# Minibinder variants against a HigA2-like domain

The target was the HigA2-like helix-turn-helix domain-containing protein from Mycobacteriales.

Target sequence: MVAPEEISKEPKVSAKDRSGNVWDFLSDTPGEAENLRLRSQLLLHINEHLDEFGWSQKVAGEKLDLTQPRVSDLVNGKISKFSLDALVNIGVKVGVHMKVYNEKGALL

Starting binder: SNYANFRIMEEFYRAVRDMIDRVESGEANVLRSEAQLIRSKGGRTRPVKLIVTVYRDGDKIKVILRFDGRLVIMPLRKFETLLERILEVLKSLQ

Predicted starting complex, target first:
């Protein structure tokens, strides 16, 4: 009998200290990292505004023109379900806007 | 089995709690922990990773979860509430 070549399938836990930019190690390319960073900023700020408004998810759906499941995804931070385009559109409806800066920090 | 996943989730909870403490204290700016679970569906099994990243963003702390291709981000306070609910569910299955 030949035992299967064991690559560990057992549950495990590890932790690593990762200094530097969190977006870079979550993404394959710098473009993907920047996209994720921007989406994260929009999503978190949108949710801050929604928390301040105190709307139910039903009311938020009406205000944002989103289904209740879509609002639930947003409120629960399911960022992989939202494109940058979607978050920009939602953000406008709650007063969240993006600004563009050059590499020296000057507003363009 | 469900028991193996349950035990690893307890270990993972302790690791994540430690990460939160270390980022909150300023000992680290970004910490990542992962657990590998076994998902059974229709008689097939496969490994699935649950990855938690805790990081400081200015004076705020944020958490990113990755599970089965899905990415979730939230402030630390919301994550702590979620983590407590997960732990309660795990304990109720004992």
């Amino acid at each position: 009998m030949v035992a299967p070549e064991e690559i560990s399938k057992e549950p495990k836990v590890s932790a690593k200290d990762r200094s530097g930019n969190v977006w870079d190690f979550l993404s394959d390319t710098p473009g993907e990292a920047e996209n994720l960073r921007l989406r994260s900023q929009l999503l978190l700020h949108i949710n801050e505004h929604l928390d301040e408004f105190g709307w139910s998810q039903k009311v938020a759906g009406e205000k944002l023109d989103l289904t209740q499941p879509r609002v639930s995804d947003l409120v629960n931070g399911k960022i992989s379900k939202f494109s940058l385009d979607a978050l920009v559109n939602i953000g406008v409806k709650v007063g969240v806007h993006m600004k563009v800066y050059n590499e020296k920090g000057a507003l363009l | 089995s469900n028991y193996a996943n349950f035990r690893i989730m307890e270990e993972f909870y302790r690791a994540v709690r430690d990460m939160i403490d270390r980022v909150e204290s300023g000992e680290a700016n970004v910490l990542r922990s992962e657990a590998q679970l076994i998902r059974s569906k229709g008689g097939r099994t496969r490994p699935v990773k649950l990855i938690v990243t805790v990081y400081r963003d200015g004076d705020k702390i944020k958490v990113i979860l990755r599970f089965d291709g899905r990415l979730v981000i939230m402030p630390l306070r919301k994550f702590e509430t979620l983590l407590e609910r997960i732990l309660e569910v795990l304990k109720s299955l004992q």

All structures and effects on binding were computed with a model, not measured.

1. The first mutant was Phe12→Asp + Leu71→Ser. Binder Phe12, in helix 1, had no steady target contact, while Leu71, in strand 4, lay against target Leu36 and Ile79 and made backbone hydrogen bonds with Ile79 and Ser80. The mutant scored below the starting binder, which remained the parent. It could not be placed reliably on the target, possibly because serine left a hydrophobic patch uncovered.

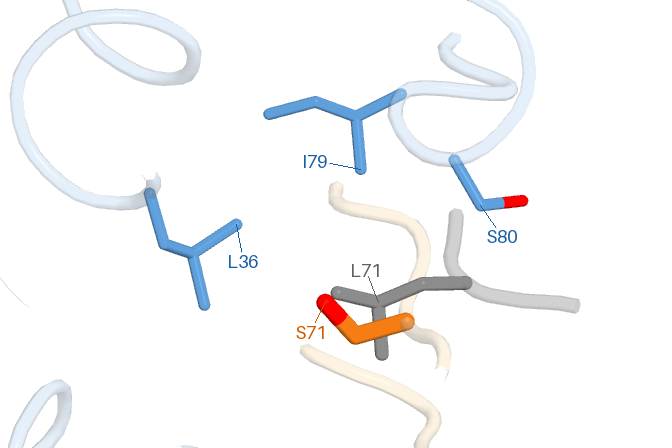
Leu71→Ser laid onto the parent's pose near target Leu36, Ile79 and Ser80, with the old side chain gray, the new one orange and target residues blue. In every panel, a dashed line is a polar contact in that particular model; only those that persist from model to model count as bonds in the text.

2. Ala15→Leu + Leu71→Met changed the same leucine and a helix 1 alanine that grazed target Val13. The pair was predicted to be harmless but brought no gain, and the parent stayed. Leu15 reached target Pro11 and Val13, and Met71 kept all of leucine's contacts, suggesting that a flexible hydrophobic chain could substitute there.

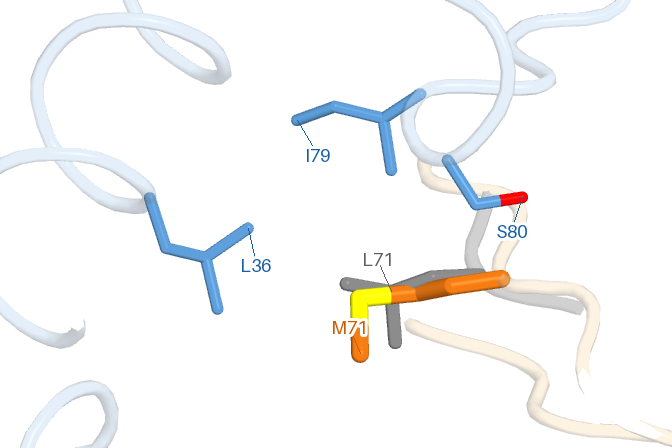
Leu71→Met beside target Leu36, Ile79 and Ser80.

3. Lys60→Tyr + Leu71→Phe put aromatic rings in place of that leucine and of a strand 3 lysine salt-bridged to target Glu48. This mutant scored far below the parent. No reliable binding geometry emerged. Tyrosine cannot form the salt bridge and phenylalanine may have fitted poorly, so either could have been responsible.

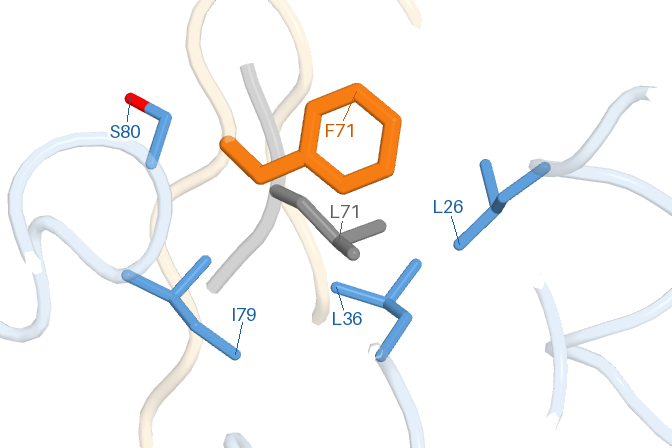
Leu71→Phe beside target Leu26, Leu36, Ile79 and Ser80.

4. Arg32→Trp + Leu71→Thr + Val72→Leu + Ile73→Ser altered a strand 1 arginine resting on target Phe25 and three consecutive residues of strand 4. Next to Leu71, Val72 touched target Gly77 and Lys78, while Ile73 touched target Leu44 and Ile79 and bonded to the Gly77 backbone. The set was predicted to destabilize the complex severely. It gave no dependable pose, plausibly because small polar residues at 71 and 73 stripped the strand's hydrophobic face.

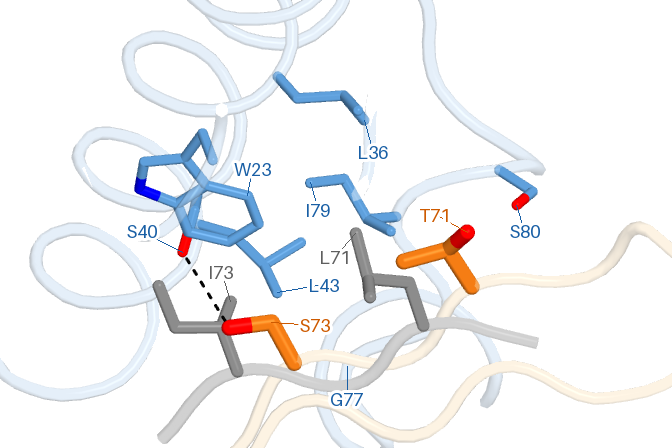
Leu71→Thr + Ile73→Ser with target Trp23, Leu36, Ser40, Gly77 and Ile79.

5. In Ala28→Lys + Tyr55→Met, the original loop alanine only brushed target Asp17, whereas the strand 2 tyrosine covered target Val22 and Trp23. The replacements were predicted to be harmful. The mutant's placement was uncertain, so loss of aromatic packing was only a possible cause.

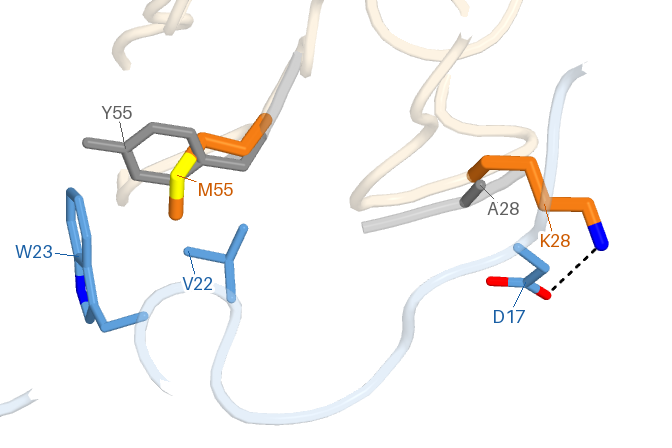
Ala28→Lys + Tyr55→Met with target Asp17, Val22 and Trp23.

6. Ser33→Met + Val72→Phe enlarged a strand 1 serine that scarcely reached target Val13 and the valine over target Gly77 and Lys78. Predicted to stabilize the complex, this mutant became the parent. Met33 and Ala15 met target Pro11, Phe72 kept valine's partners, and binder Arg70 came up against the like-charged target Lys78. Either larger side chain may have helped by burying more surface.

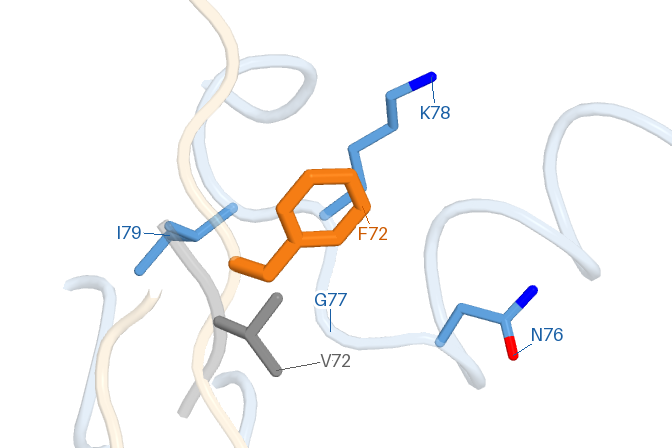
Val72→Phe with target Asn76, Gly77, Lys78 and Ile79.

7. Ile64→Leu + Pro75→Ala replaced a strand 3 isoleucine seated on target Trp23 and Leu26 and a strand 4 proline in marginal contact with target Leu44. The mutant scored below the parent. Both positions kept their partners, although binder Val30 lost target Phe25. The contacts gave no clear explanation; isoleucine's shape or proline's rigidity may have mattered.

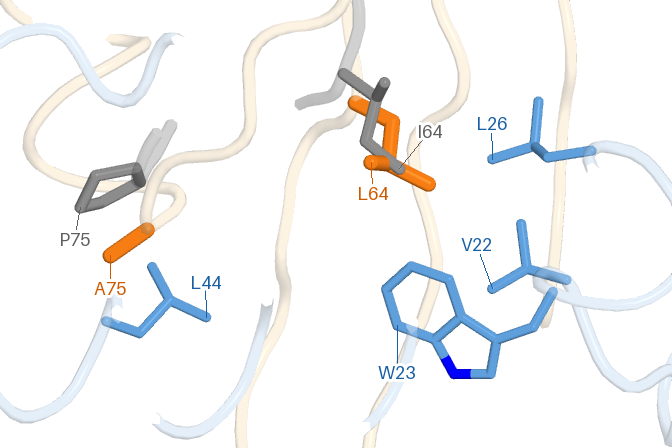
Ile64→Leu + Pro75→Ala with target Val22, Trp23, Leu26 and Leu44.

8. Lys62→Arg + Arg70→Asp changed a strand 3 lysine lying on target Leu44 and the strand 4 arginine beside target Lys78. The mutant scored above the parent, and both replacements were carried forward. Arg62 still touched Leu44, Asp70 formed a salt bridge with Lys78, and binder Ile73 gained target Ser40. Turning repulsion into attraction was the likeliest reason, though Asp70 was not tested alone.

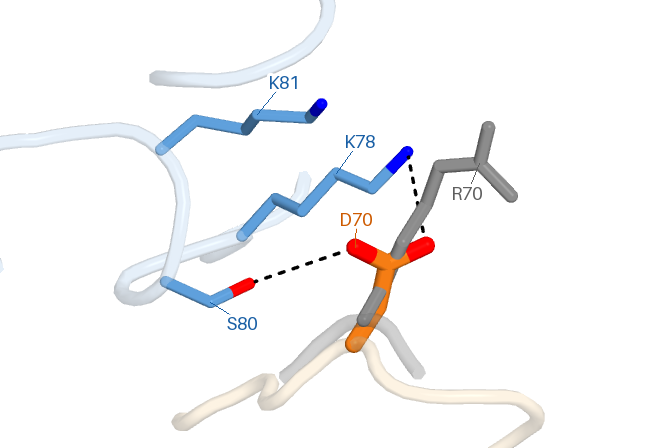
Arg70→Asp with target Lys78, Ser80 and Lys81.

9. Gln36→Phe + Met74→Leu involved a strand 1 glutamine against target Lys9 and a strand 4 methionine that skimmed target Leu44 and Asn76. The mutant scored level with the parent and was not kept. Phe36 only brushed target Ile7 and Ser8, Leu74 remained peripheral, and binder Ile8 picked up target Lys9. Neither new side chain appeared to bury much surface.

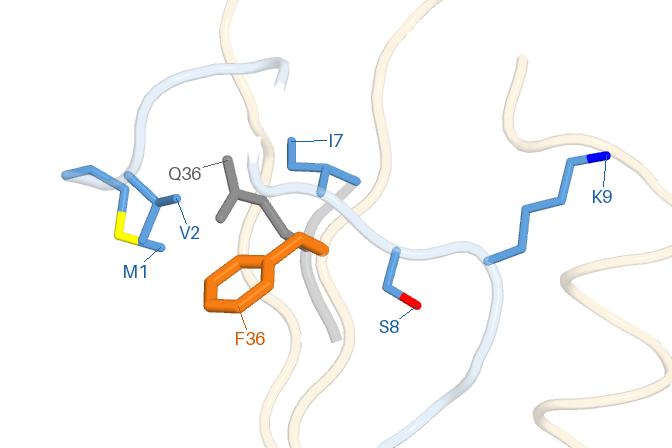
Gln36→Phe with target Ile7, Ser8 and Lys9.

10. Phe12→Arg + Leu31→Ser replaced the phenylalanine, by then touching target Pro11, and a strand 1 leucine on target Ala15. The predicted effect was neutral, leaving the parent unchanged. Arg12 lay against target Ile7 and Ser31 hydrogen-bonded to target Asp17. These contacts may have offset losses that included binder Arg32's backbone bond to target Ser14.

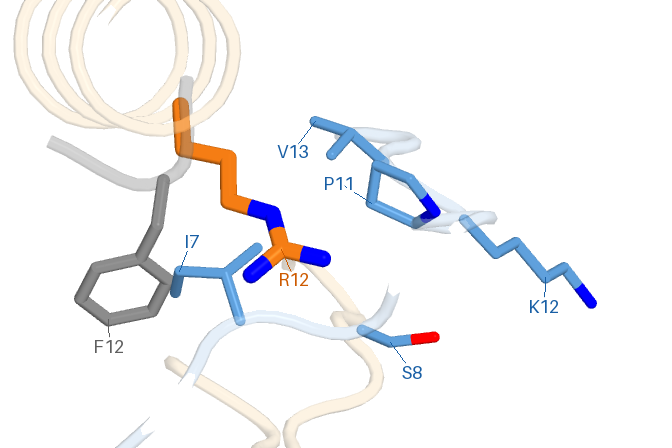
Phe12→Arg with target Ile7, Pro11 and Val13.

11. Next came Asn5→Asp + Asn29→Leu + Ile64→Val + Phe72→Arg. Asn5 in helix 1 touched target Glu6, and loop residue Asn29 bonded to the backbone of target Arg18. Ile64 covered target Trp23 and Leu26, and Phe72 covered target Gly77 and Lys78. The combination was predicted to destabilize the complex. Asp5 had no steady partner, Leu29 touched target Arg18 and Ser19, and Val64 lost Trp23. Arg72 put positive charge beside Lys78, whose salt bridge to binder Asp70 disappeared. Repulsion and thinner packing probably both contributed.

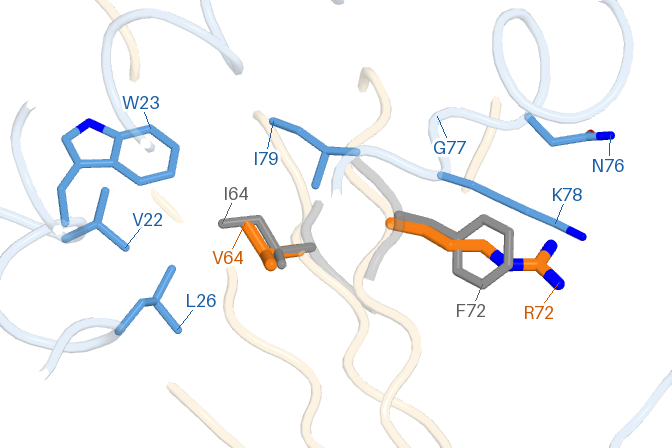
Ile64→Val + Phe72→Arg with target Trp23, Leu26, Gly77 and Lys78.

12. Phe12→Met + Arg32→Trp exchanged the residues that touched target Pro11 and paired with the backbone of target Ser14, respectively. The mutant scored about the same as the parent and was set aside. Both interactions survived, and Trp32 leaned on target Ser14 and Phe25. This tolerance suggested that mutant 4 had suffered mainly from its strand 4 replacements.

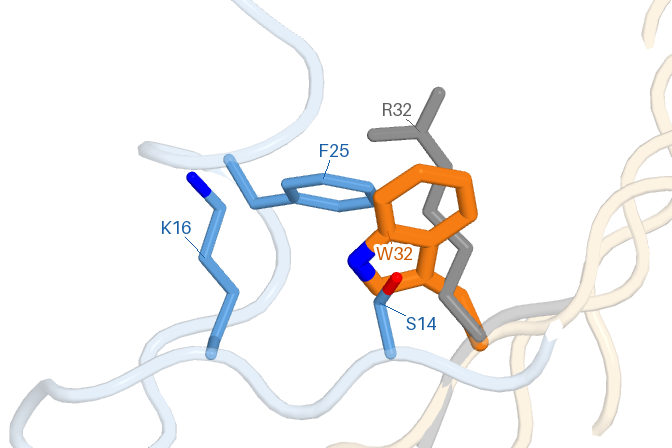
Arg32→Trp with target Ser14, Lys16 and Phe25.

13. Gln36→Asn + Phe72→Glu shortened the residue on target Lys9 and put an acid in place of the ring over target Gly77 and Lys78. The pair was predicted to be harmful. The binder shifted, gaining backbone bonds to target Lys16 and Arg18. Asn36 hardly reached target Glu10, and Glu72 touched Lys78 without a salt bridge and lost Gly77. Covering this target loop may have mattered more than matching its charge from position 72.

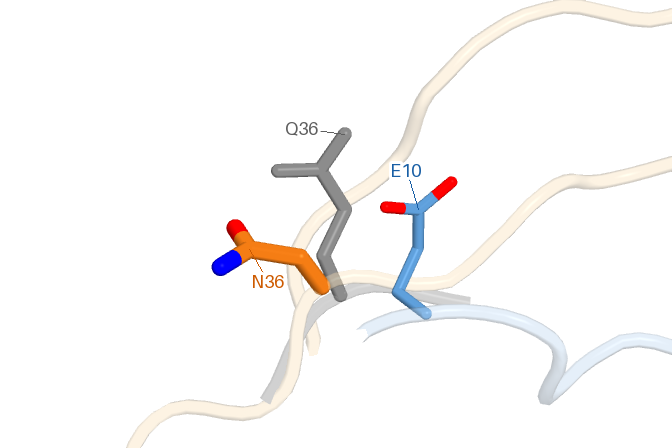
Gln36→Asn near target Glu10, with the parent laid onto the mutant's pose.

14. Arg32→Val + Met33→Ala + Thr53→Val + Lys60→Arg spanned three strands. Arg32 paired with target Ser14, Met33 touched target Pro11 and Lys12, Thr53 grazed target Val22, and Lys60 bridged to target Glu48. The mutant scored above the parent and took its place. Val32 kept the backbone bond and added packing against target Lys16 and Phe25, Arg60 preserved the salt bridge, and Ala33 and Val53 made only faint contact. Binder Ile8 and Glu11 settled onto target Pro11, while Tyr55 lost target Trp23. Valine's preference for strands may have helped, but no replacement was isolated.

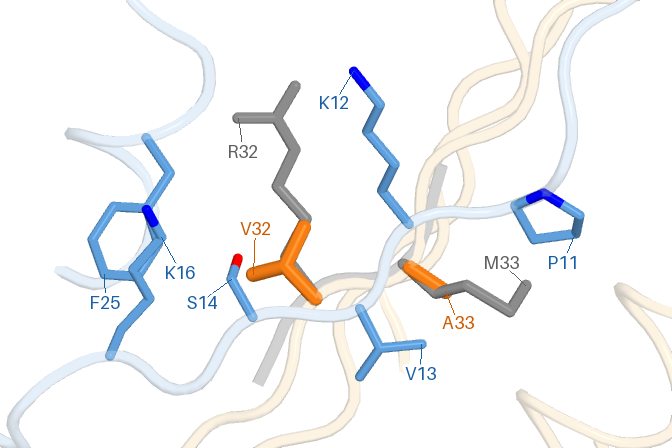
Arg32→Val + Met33→Ala with target Pro11, Lys12, Ser14, Lys16 and Phe25.

15. Glu11→Arg + Met74→Gln changed a helix 1 glutamate that sat on target Pro11 near the like-charged Glu10, and the methionine skimming target Leu44 and Asn76. Predicted binding was essentially unchanged, and the parent stayed. Arg11 formed a salt bridge with Glu10, and Gln74 bonded to the backbone of target Val75 and Asn76. Losses elsewhere, including binder Gln36's backbone bond to target Lys9, may have cancelled these gains.

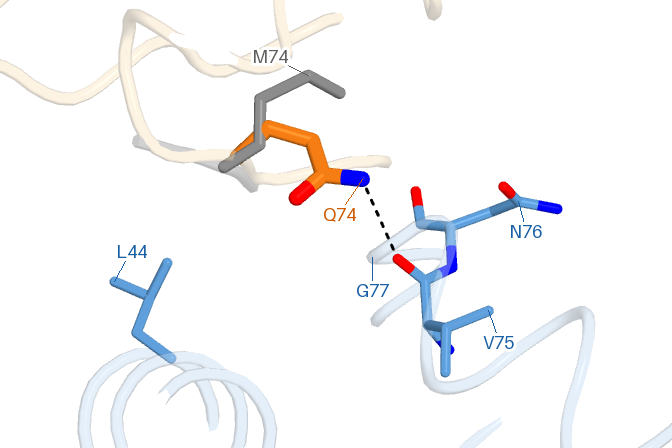
Met74→Gln with target Leu44, Val75, Asn76 and Gly77.

16. In Asn29→Glu + Glu34→Gln + Arg56→Trp + Lys78→Gln, the old Asn29 touched target Arg18 and Glu34 in strand 1 paired with target Lys12. Binder Arg56 (strand 2) and Lys78 (helix 2) just reached target Arg18 and Val75, respectively. The set was predicted to be harmless, with no gain, and was not retained. Glu29 and Gln34 kept their partners, Trp56 had no steady one, and Gln78 bonded to the Val75 backbone. Position 34 probably tolerated the change because it paired through its main chain.

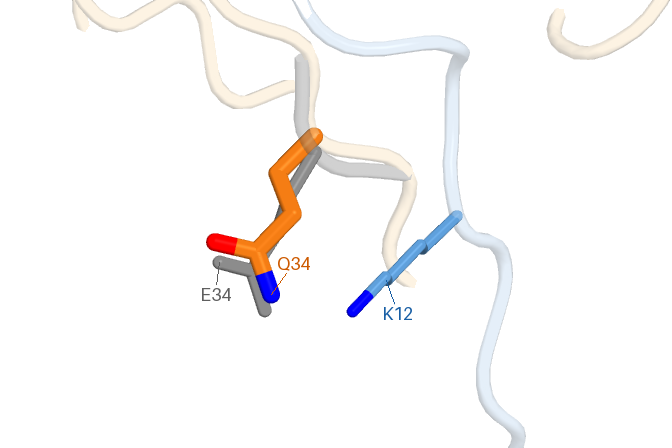
Glu34→Gln with target Lys12.

17. Val30→Asp + Tyr55→Ile replaced a strand 1 valine, which both packed against target Lys16 and paired with its backbone, and the tyrosine on target Val22. The mutant scored below the parent. Ile55 still touched Val22, but Asp30 nearly lost Lys16 despite their opposite charges. Aspartate suits strands poorly and may have loosened the pairing, although losing tyrosine, as in mutant 5, could also have counted.

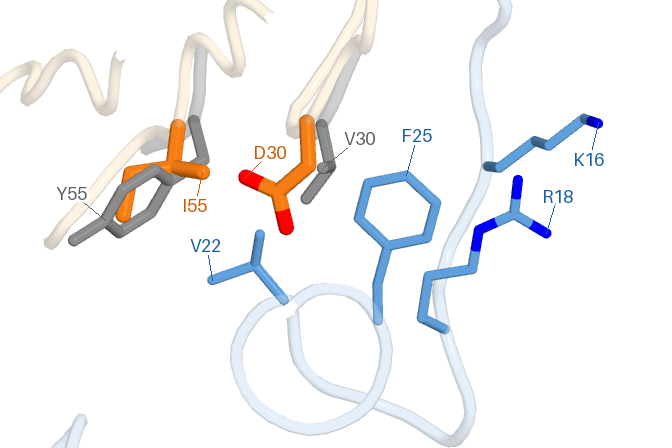
Val30→Asp + Tyr55→Ile with target Lys16, Arg18, Val22 and Phe25.

18. Ile8→Tyr + Ile64→Val + Leu71→Trp + Phe72→Tyr altered a helix 1 isoleucine lying along target Lys9, Glu10 and Pro11. Of the others, Ile64 touched target Trp23 and Leu26, Leu71 now touched Trp23, and Phe72 covered target Gly77 and Lys78. The mutant was predicted to destabilize the complex. Tyr8 added a hydrogen bond to the Lys9 backbone, Val64 and Tyr72 kept their partners, and Trp71 traded Trp23 for target Leu26, Leu36 and Ser80. Binder Gln36 lost its backbone bond to Lys9. The larger rings may have disturbed the fit, or valine may have been too small.

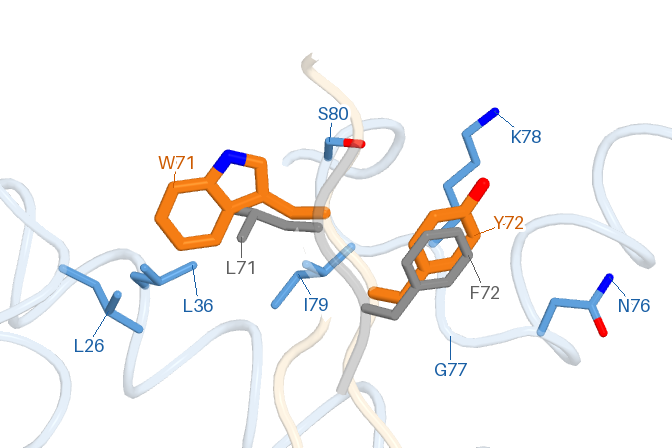
Leu71→Trp + Phe72→Tyr with target Leu26, Leu36, Gly77, Lys78 and Ser80.

The best design was mutant 14, which scored far above the starting binder and had a confidently predicted interface. It carried Arg32→Val + Ser33→Ala + Thr53→Val + Lys60→Arg + Lys62→Arg + Arg70→Asp + Val72→Phe.

Final binder: SNYANFRIMEEFYRAVRDMIDRVESGEANVLVAEAQLIRSKGGRTRPVKLIVVVYRDGDRIRVILRFDGDLFIMPLRKFETLLERILEVLKSLQ

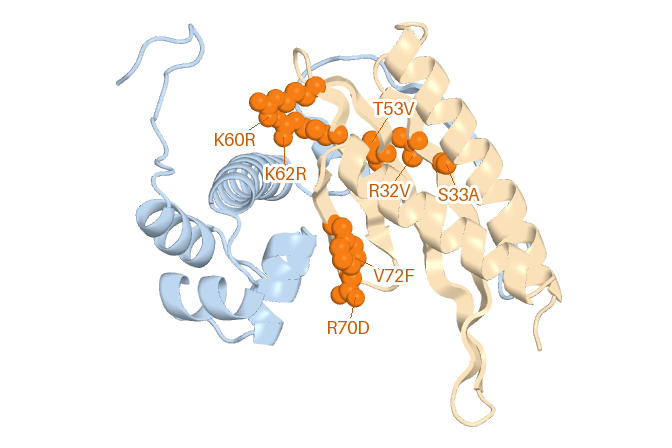
The final complex, with the target pale blue, the binder pale orange and side chains that differ from the start as orange spheres.

The predictions favored a binder that paired with the target's backbone in two places: strand 1 along target Lys9 to Lys16, and strand 4 along target Gly77 to Ser80. Because replacements always came in groups, the side-chain preferences are inferences. Strand 1 did well with valines at 30 and 32. The target's hydrophobic surface around Val22, Trp23, Leu26, Leu44 and Ile79 was best matched by binder Tyr55, Ile64, Ile73 and leucine or methionine at 71. Also favored were phenylalanine at 72, an acid at 70 facing target Lys78, and a base at 60 facing target Glu48. The predictions argued against small polar residues at binder positions 71 and 73, aromatic rings at 71, either charge at 72, aspartate at 30, and even conservative replacements of Ile64.